Mutating a minibinder against the UmuC domain of DNA polymerase IV

The target is the UmuC domain of DNA polymerase IV from Alkaliphilus oremlandii.

Target sequence: IFLVDMNAFFISCEMTRNSKLIGIPAAVAGNPQNRTGIVLAANYEARRFGVKTAMTLNNALKLCPTMTVVPPDHRFYRQKSSEVMNLLSKYTPIIEQSSIDEAWLDMTGTENLFGKPADAAKLIMEDIKENLGLWCSIGISEGKFLSKMASDMKKPLGITELWKRDIQTKLWPLSIKSMHGVG

Starting binder sequence: SNAGKPLNREGATRALAYLVKTYLQIARAFARVGGDRKGIRKLMKMARKLMRDVRAVWRRFTAKQKRLYRRVLRNMMKSLRRMLREMERRLQ

Here is the predicted structure of the unmutated complex.
Amino acid sequence: IFLVDMNAFFISCEMTRNSKLIGIPAAVAGNPQNRTGIVLAANYEARRFGVKTAMTLNNALKLCPTMTVVPPDHRFYRQKSSEVMNLLSKYTPIIEQSSIDEAWLDMTGTENLFGKPADAAKLIMEDIKENLGLWCSIGISEGKFLSKMASDMKKPLGITELWKRDIQTKLWPLSIKSMHGVG
Amino acid sequence: SNAGKPLNREGATRALAYLVKTYLQIARAFARVGGDRKGIRKLMKMARKLMRDVRAVWRRFTAKQKRLYRRVLRNMMKSLRRMLREMERRLQ
């Protein structure tokens, strides 16, 4: 299972249609005329100043006074999300979209086509970047939960594998010692 | 050169999605077919058809699409040939 998590999705979408936002701190915020509004997505230039999703706009502007703020265009983001899902269909017919900016891919049986899981993830990430101008992070595991955890470990443009065998290998020696001590 | 127009981005996406979906259907069915002779013959027919479709799609890819997807399509053909050889062995 791959979890494809789009990086800073709303603001990244805006950057694809407004090149003036590229290279400067920028964010999409609900109700940008009201400093009590909430940051919905901040690009990585803004994140370097400490701006985060769910932060009040007032607090975000204290951290980054020069940040450009864009109102949300949810219809546009839904359109871009559909373009991502259509692109992902090149890699597997089994896609479960969990949100506007996240999807699980069942990559079972694809190794003969795309190679090792990390190589397949790199191909997907490059395809999204080159064809849609968007960034993503990809988590790889046996299941949905661990793939989501893995996707959160490295952003932006991260590829992280988190396999049950690695967890079991680390936990097995501790479990054996616990059993012997208890009897 | 190719007889038809090169695929645009949407057409290439649909073509590759079709090839990958069909391949996975064949690969999954092959893993489950065992010694079912009727099932083996059906899968061999499907695999040979998919190989023809891969060649047809390849001829319609642009130079950029060929660079992006050459390894994927080569791997698909290699895997299909391997499955065909094993299915032929099971019918003997």

Every structure and every effect on binding described here is computed rather than measured.

The first variant combines T13V, A63K, R71K and R74E, and its predicted effect on binding is negligible. In the binder's first helix, Thr13 lies against the target's Asn86 and Lys90; valine, with a methyl in place of the hydroxyl, keeps only Lys90. The other mutations, in the third helix, make little or no target contact. The starting sequence remains the working design.

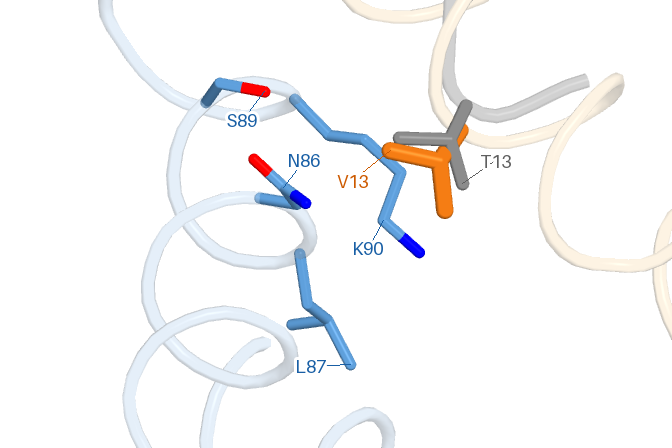
T13V beside target Asn86, Leu87, Ser89 and Lys90, with the old side chain gray, the new one orange and target residues blue. In every panel, a dashed line is a polar contact in that particular model; a bond that most other predictions lack is treated as absent in the text.

For the T13I, V72T and M76R variant, predicted affinity falls sharply, and no reliable binding arrangement emerges. In the working design, third-helix Val72 and Met76 cover the target's Phe114 and Leu113. A charged arginine plausibly suits this hydrophobic patch poorly, although its effect is not isolated. The mutations are discarded.

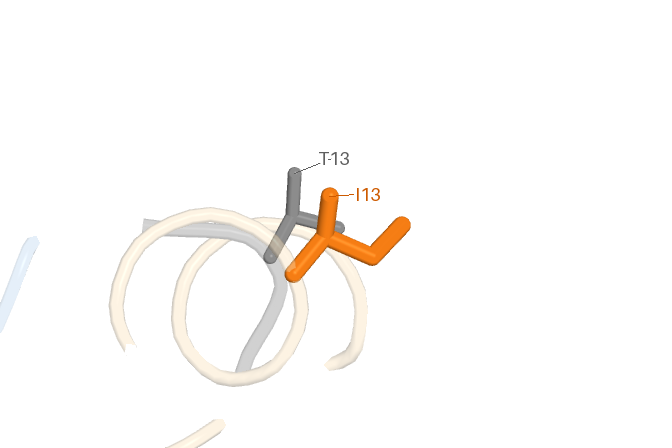
T13I, with the earlier binder overlaid on the new pose and no target residue near enough to draw.

With T13N, L16G and V72T, predicted binding improves. Asn13 keeps threonine's contacts, reaches the target's Leu87 and hydrogen-bonds to its Lys90. One helical turn along, Gly16 gives up most of leucine's contact with that lysine, while Thr72 still meets target Phe114. The binder's Arg9 gains a salt bridge to target Glu83 and contact with Leu132, so removing the leucine may let the first helix settle more favorably. This becomes the working design.

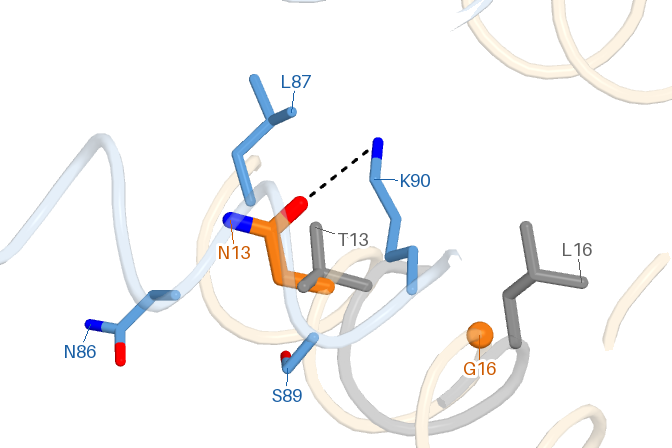
T13N and L16G with target Asn86, Leu87, Ser89 and Lys90.

Once Y23V and N75S are introduced, the modelled interaction weakens greatly and the binder's placement becomes uncertain. Binder residues Tyr23 and Asn75 both rest on target Leu113, and Asn75 hydrogen-bonds to its backbone. The shorter replacements may fail to reach it, and neither is kept.

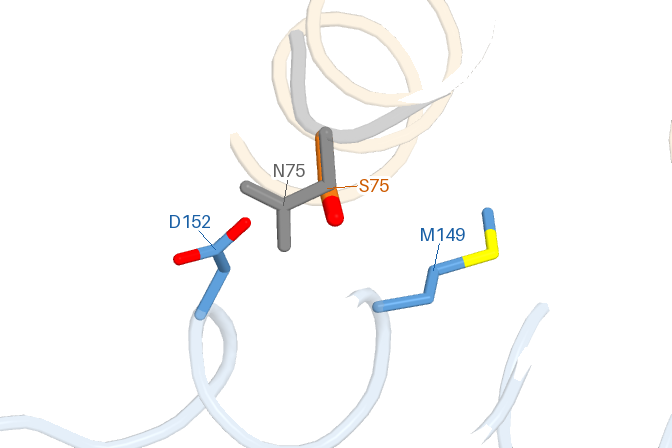
N75S with target Met149 and Asp152, the earlier binder overlaid on the new pose.

The expected effect of N13Y, A17T, V20S and R67V is a large impairment. No dependable complex is available to explain it, but the old contacts suggest causes. Tyrosine and threonine add bulk where the first helix meets target Asn86 and Ser89, serine replaces a nonpolar contact with target Lys90 and Leu113, and valine cannot reproduce Arg67's salt bridge to target Glu130. The working design stands.

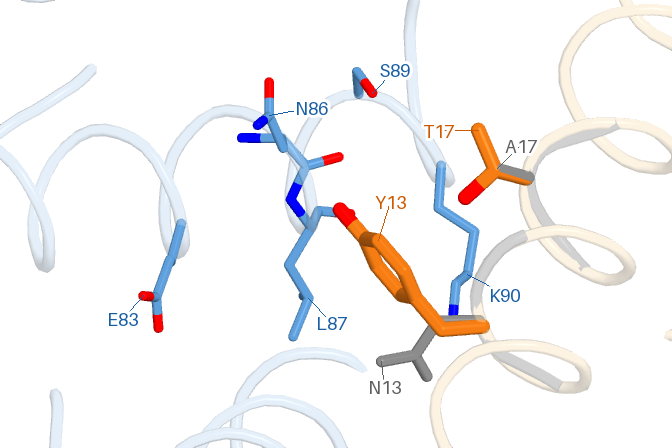
N13Y and A17T in overlaid binders, with target Glu83, Asn86, Ser89 and Lys90.

For the Y23W, L24Y, K64Y and N75Q variant, computed affinity drops steeply, leaving no trustworthy pose. The binder's Leu24 normally fits against the target's loop residues Pro93, Gly109 and Thr110, and its Lys64 hydrogen-bonds to the backbone of target Glu130. Aromatic rings at these sites, together with larger side chains around target Leu113, may crowd the interface. The variant is set aside.

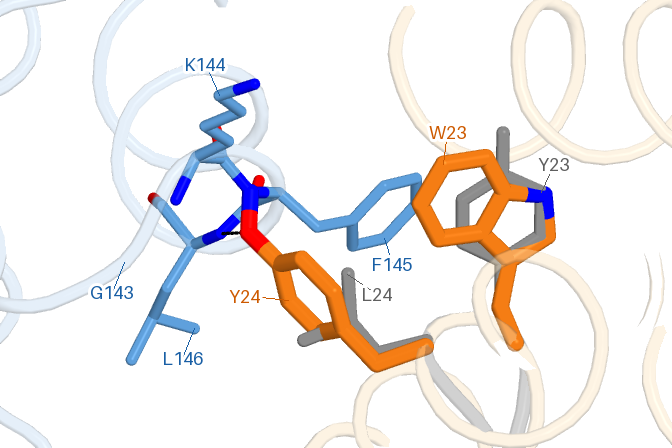
L24Y and Y23W in overlaid binders, with target Gly143, Lys144, Phe145 and Leu146.

With N13T and T72V, predicted binding holds steady. Thr13 loses the hydrogen bond to target Lys90 and the contact with Leu87, while Val72 meets target Phe114 as threonine does. This variant differs from the start only by L16G, which suggests that glycine supplies much of the earlier gain. The working design retains Asn13 and Thr72.

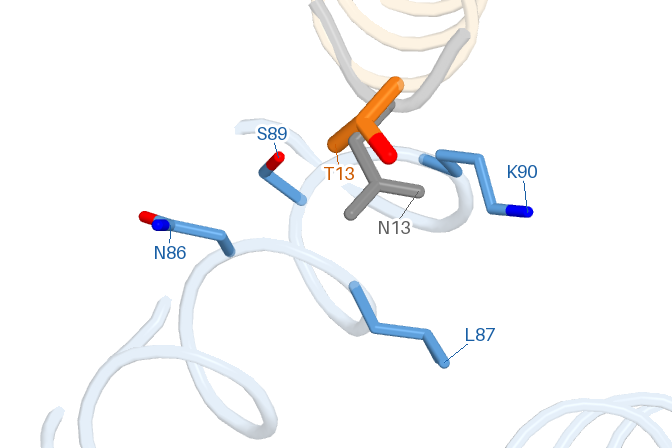
N13T with target Asn86, Leu87, Ser89 and Lys90.

Once N13T, L68M and T72V are introduced, the modelled interaction persists at about the same strength. Positions 13 and 72 behave as in the previous variant. In the third helix, Leu68 touches target Asp127, and the longer, more flexible methionine also reaches Glu130. That reach brings no evident benefit here, and nothing is carried forward.

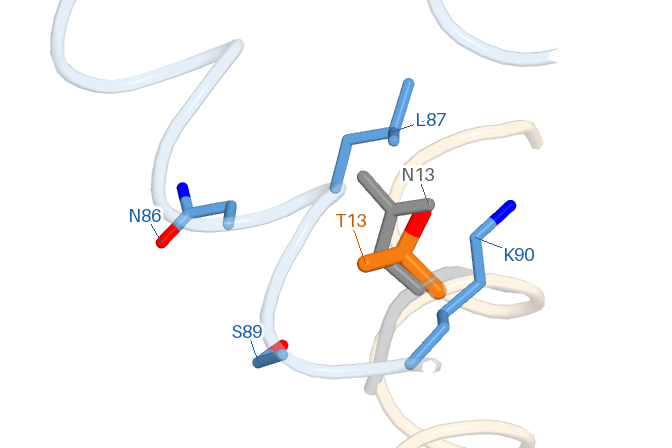
N13T beside target Asn86, Leu87, Ser89 and Lys90.

The predicted result of G16L, L68M and T72V is impaired binding. Leu16 regains contact with target Lys90, position 68 shifts from target Asp127 to Asn131, and Val72 stays on Phe114. Meanwhile, binder Arg9 loses target Glu83 and Leu132, and binder Asn13 loses Asn86. Since the other two mutations were just tolerated, leucine is the likeliest cause, perhaps by propping the first helix away. The working design keeps its glycine.

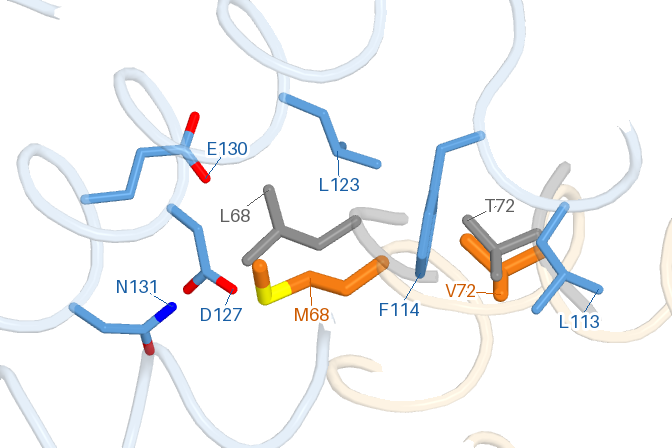
L68M and T72V with target Leu113, Phe114, Asp127 and Asn131.

For the V20I, L24Y, T72F and N75L variant, predicted affinity falls far below that of the working design, with no well-defined pose. The first three mutations enlarge side chains already touching the target's loops or its Leu113 and Phe114, and leucine lacks Asn75's hydrogen-bonding amide. Added hydrophobic surface apparently cannot replace fit, and the set is dropped.

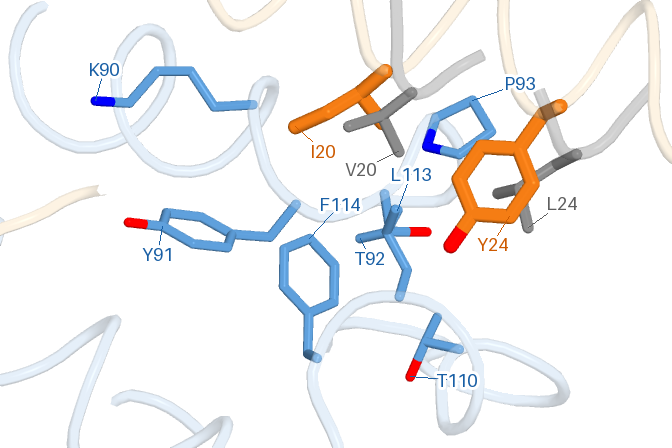
V20I and L24Y with target Lys90, Pro93, Thr110, Leu113 and Phe114.

With L24M and N75L, modelled binding weakens. Met24 keeps target Gly109 and Thr110 but loses Pro93. Leu75 still touches target Leu113 but cannot hydrogen-bond to its backbone, and the salt bridges from binder Arg9 and Arg67 also disappear. New contacts elsewhere, including a hydrogen bond from binder Tyr23 to target Asn112, seem not to compensate. Either mutation could be responsible, and neither is retained.

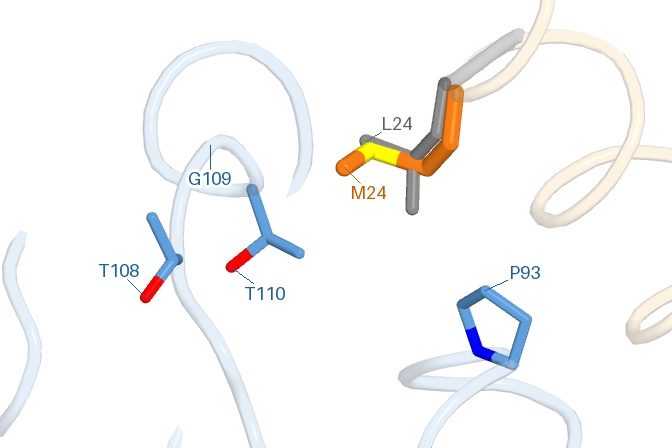
L24M with target Pro93, Thr108, Gly109 and Thr110.

Once A17E, V20Q, R67H and L68N are introduced, the predicted interaction weakens severely, and the binder cannot be placed with confidence. Its nonpolar Ala17, Val20 and Leu68 ordinarily lie against target Ser89, Leu113 and Asp127, respectively. Burying polar replacements probably costs favorable interactions with water, and histidine is a poor substitute in the salt bridge to target Glu130. The working design is unchanged.

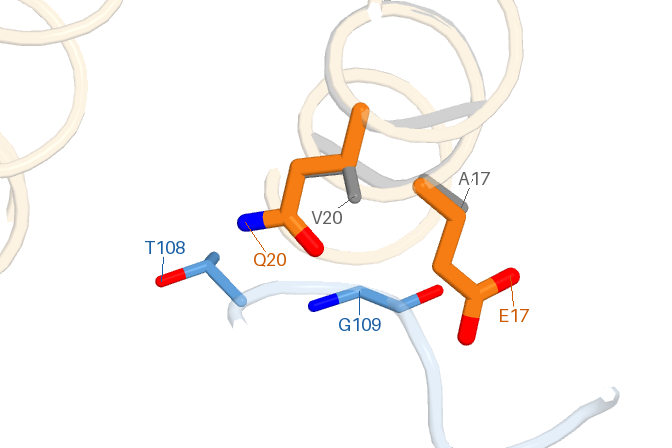
V20Q and A17E in overlaid binders, with target Thr108 and Gly109.

The computed effect of G16L, A47T and L68M is weaker binding. Position 47, in the second helix, has no steady target contact, and Met68 spans target Asp127 and Glu130. Leu16 again meets target Lys90, and again binder Arg9 loses Glu83 and Leu132 while binder Asn13 loses Asn86. The repetition strengthens the inference that leucine here disturbs its neighbors. The variant is not adopted.

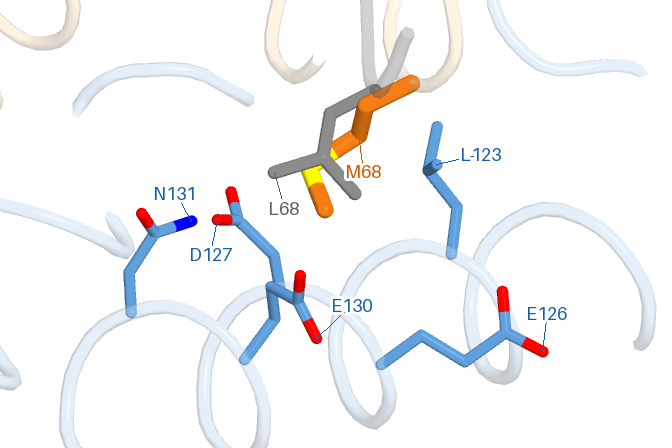
L68M with target Leu123, Glu126, Asp127, Glu130 and Asn131.

For the R9A, L68Y and N75S variant, expected affinity falls greatly, and the pose is unreliable. Alanine removes the arginine that links target Glu83 with the backbone of Asn131. Tyrosine adds bulk beside target Asp127, and serine may be too short to reach the backbone of target Leu113. These possible costs cannot be separated, and all three mutations are discarded.

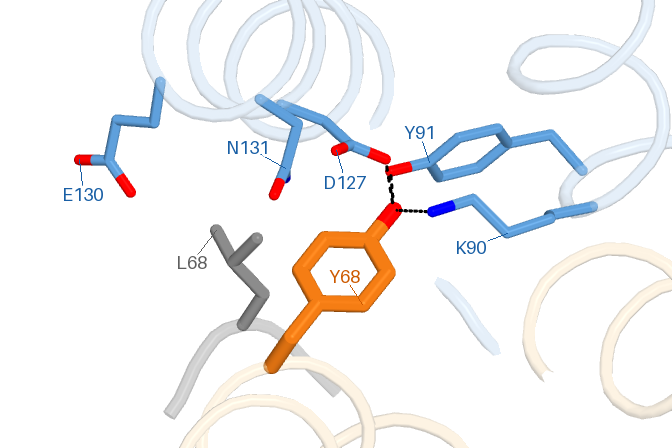
L68Y with target Lys90, Tyr91, Asp127, Glu130 and Asn131.

With L68M and S79E, predicted binding improves. Met68 adds target Glu130 to its contact with Asp127, although binder Arg67 loses its salt bridge to that glutamate. Farther along the third helix, Ser79 only grazes target Asn112, whereas the longer Glu79 rests against it. Earlier variants containing L68M show no gain, so Glu79 is the likelier contributor, though it is not tested alone. Both enter the working design.

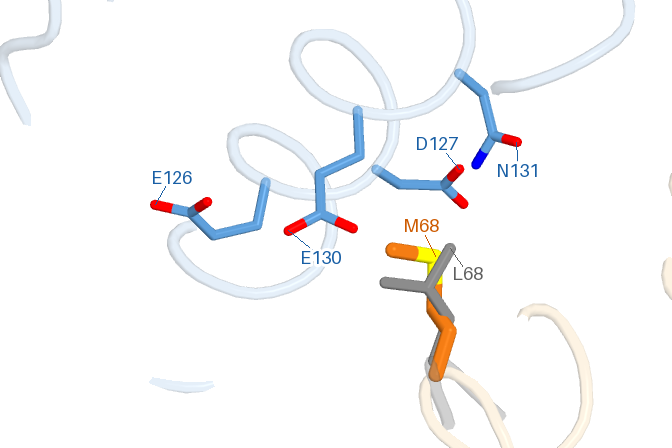
L68M with target Glu126, Asp127, Glu130 and Asn131.

Once A47V, V54A, K66R and R71K are introduced, the modelled interaction strengthens. The first two lie in the second helix and the others in the third, and none has steady target contact before or after. The contacts therefore do not explain the gain. All four are carried forward.

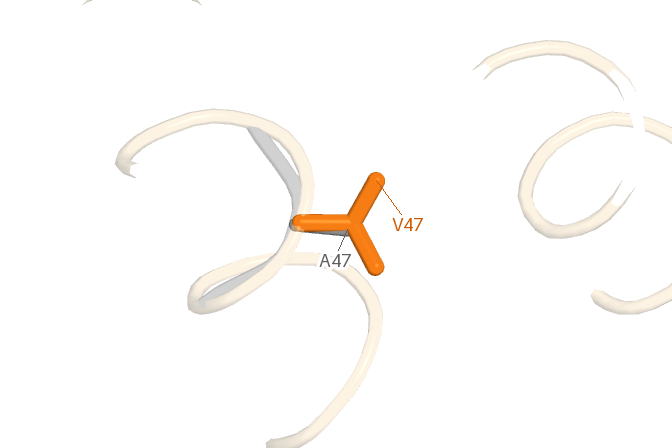
A47V, with no target residue near enough to draw.

The predicted consequence of R9N, G16D, K64A and N75W is a major impairment, with no credible pose. The mutations replace the binder side chains that hydrogen-bond to the target backbone at Asn131, Glu130 and Leu113, and remove the charge paired with target Glu83. Aspartate also fills the space left by Gly16, which may be unfavorable despite the target's nearby Lys90. None is kept.

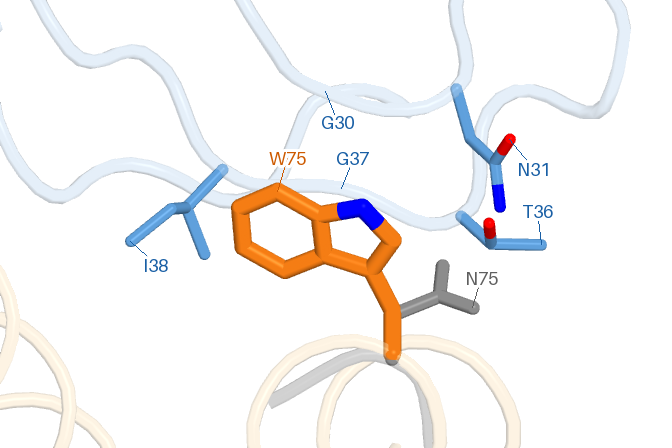
N75W in overlaid binders, with target Gly30, Asn31, Thr36, Gly37 and Ile38.

For the N13T, F30L and T72V variant, predicted affinity falls. Thr13 loses target Leu87 and the hydrogen bond to Lys90, Val72 keeps target Phe114, and binder Arg9 loses its salt bridge. The two reversions were tolerated earlier, so F30L or the changed background may matter. Position 30, in the first helix, makes no steady target contact, leaving the cause unresolved. The working design stands.

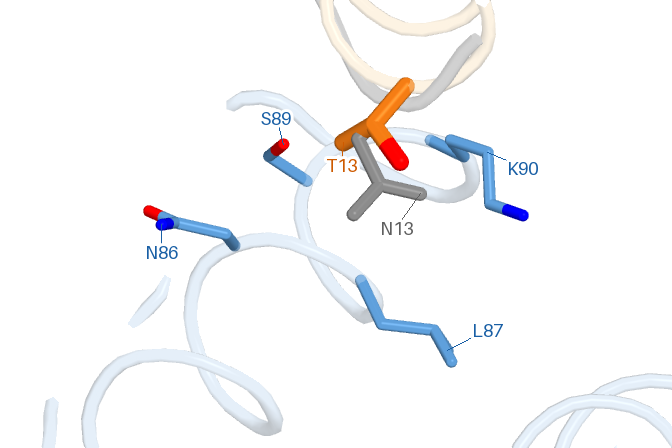
N13T alongside target Asn86, Leu87, Ser89 and Lys90.

With N13M and A17L, computed binding weakens drastically, and the binder's position is unresolved. Methionine cannot reproduce Asn13's hydrogen bond to target Lys90, but threonine also lacks it without so large a penalty. Crowding against the target helix bearing Asn86 and Ser89 is thus the more plausible explanation. Both mutations are rejected.

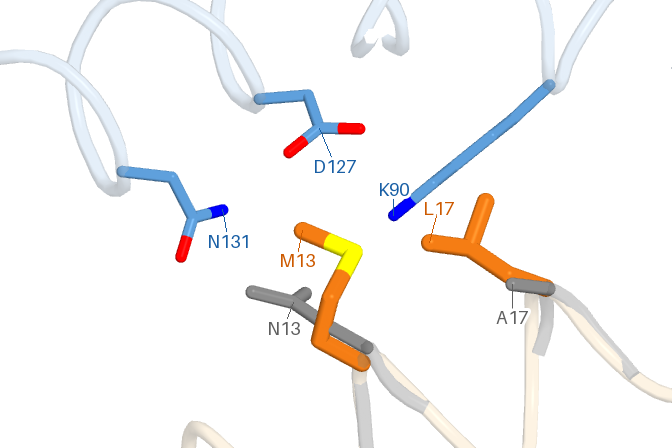
N13M and A17L in overlaid binders, with target Lys90, Asp127 and Asn131.

The best design overall carries T13N, L16G, A47V, V54A, K66R, L68M, R71K, V72T and S79E. Its interface is modelled with confidence, and it is predicted to bind far better than the start.

Final binder sequence: SNAGKPLNREGANRAGAYLVKTYLQIARAFARVGGDRKGIRKLMKMVRKLMRDARAVWRRFTAKQRRMYRKTLRNMMKELRRMLREMERRLQ

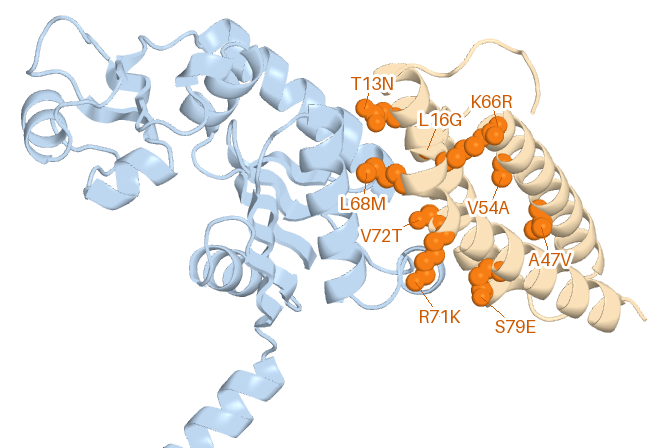
The final complex, with the target pale blue, the binder pale orange and side chains that differ from the start as orange spheres.

Against this target, the predictions favor a first helix with compact side chains facing the target's Asn86 to Lys90: asparagine or possibly threonine at binder position 13, glycine at 16 and alanine at 17. On one side of these, Arg9 pairs with target Glu83 and bonds to the Asn131 backbone. On the other, Val20, Tyr23 and Leu24 provide fitted hydrophobic contacts with target Leu113 and the loops at Pro93 and Gly109.

In the third helix, the predictions favor threonine or possibly valine at 72 against target Phe114, with Met76 and the amide of Asn75 at target Leu113. The best design also has Lys64 and Met68 at target Glu130, Tyr69 hydrogen-bonded to target Lys90 and Asp127, and Glu79 reaching target Asn112. Because the mutations come in groups, individual preferences remain inferences. The predictions disfavor bulk on the close-fitting face of the first helix, new aromatic rings at occupied sites, charges in place of nonpolar contacts, and replacement of Arg9 or Asn75.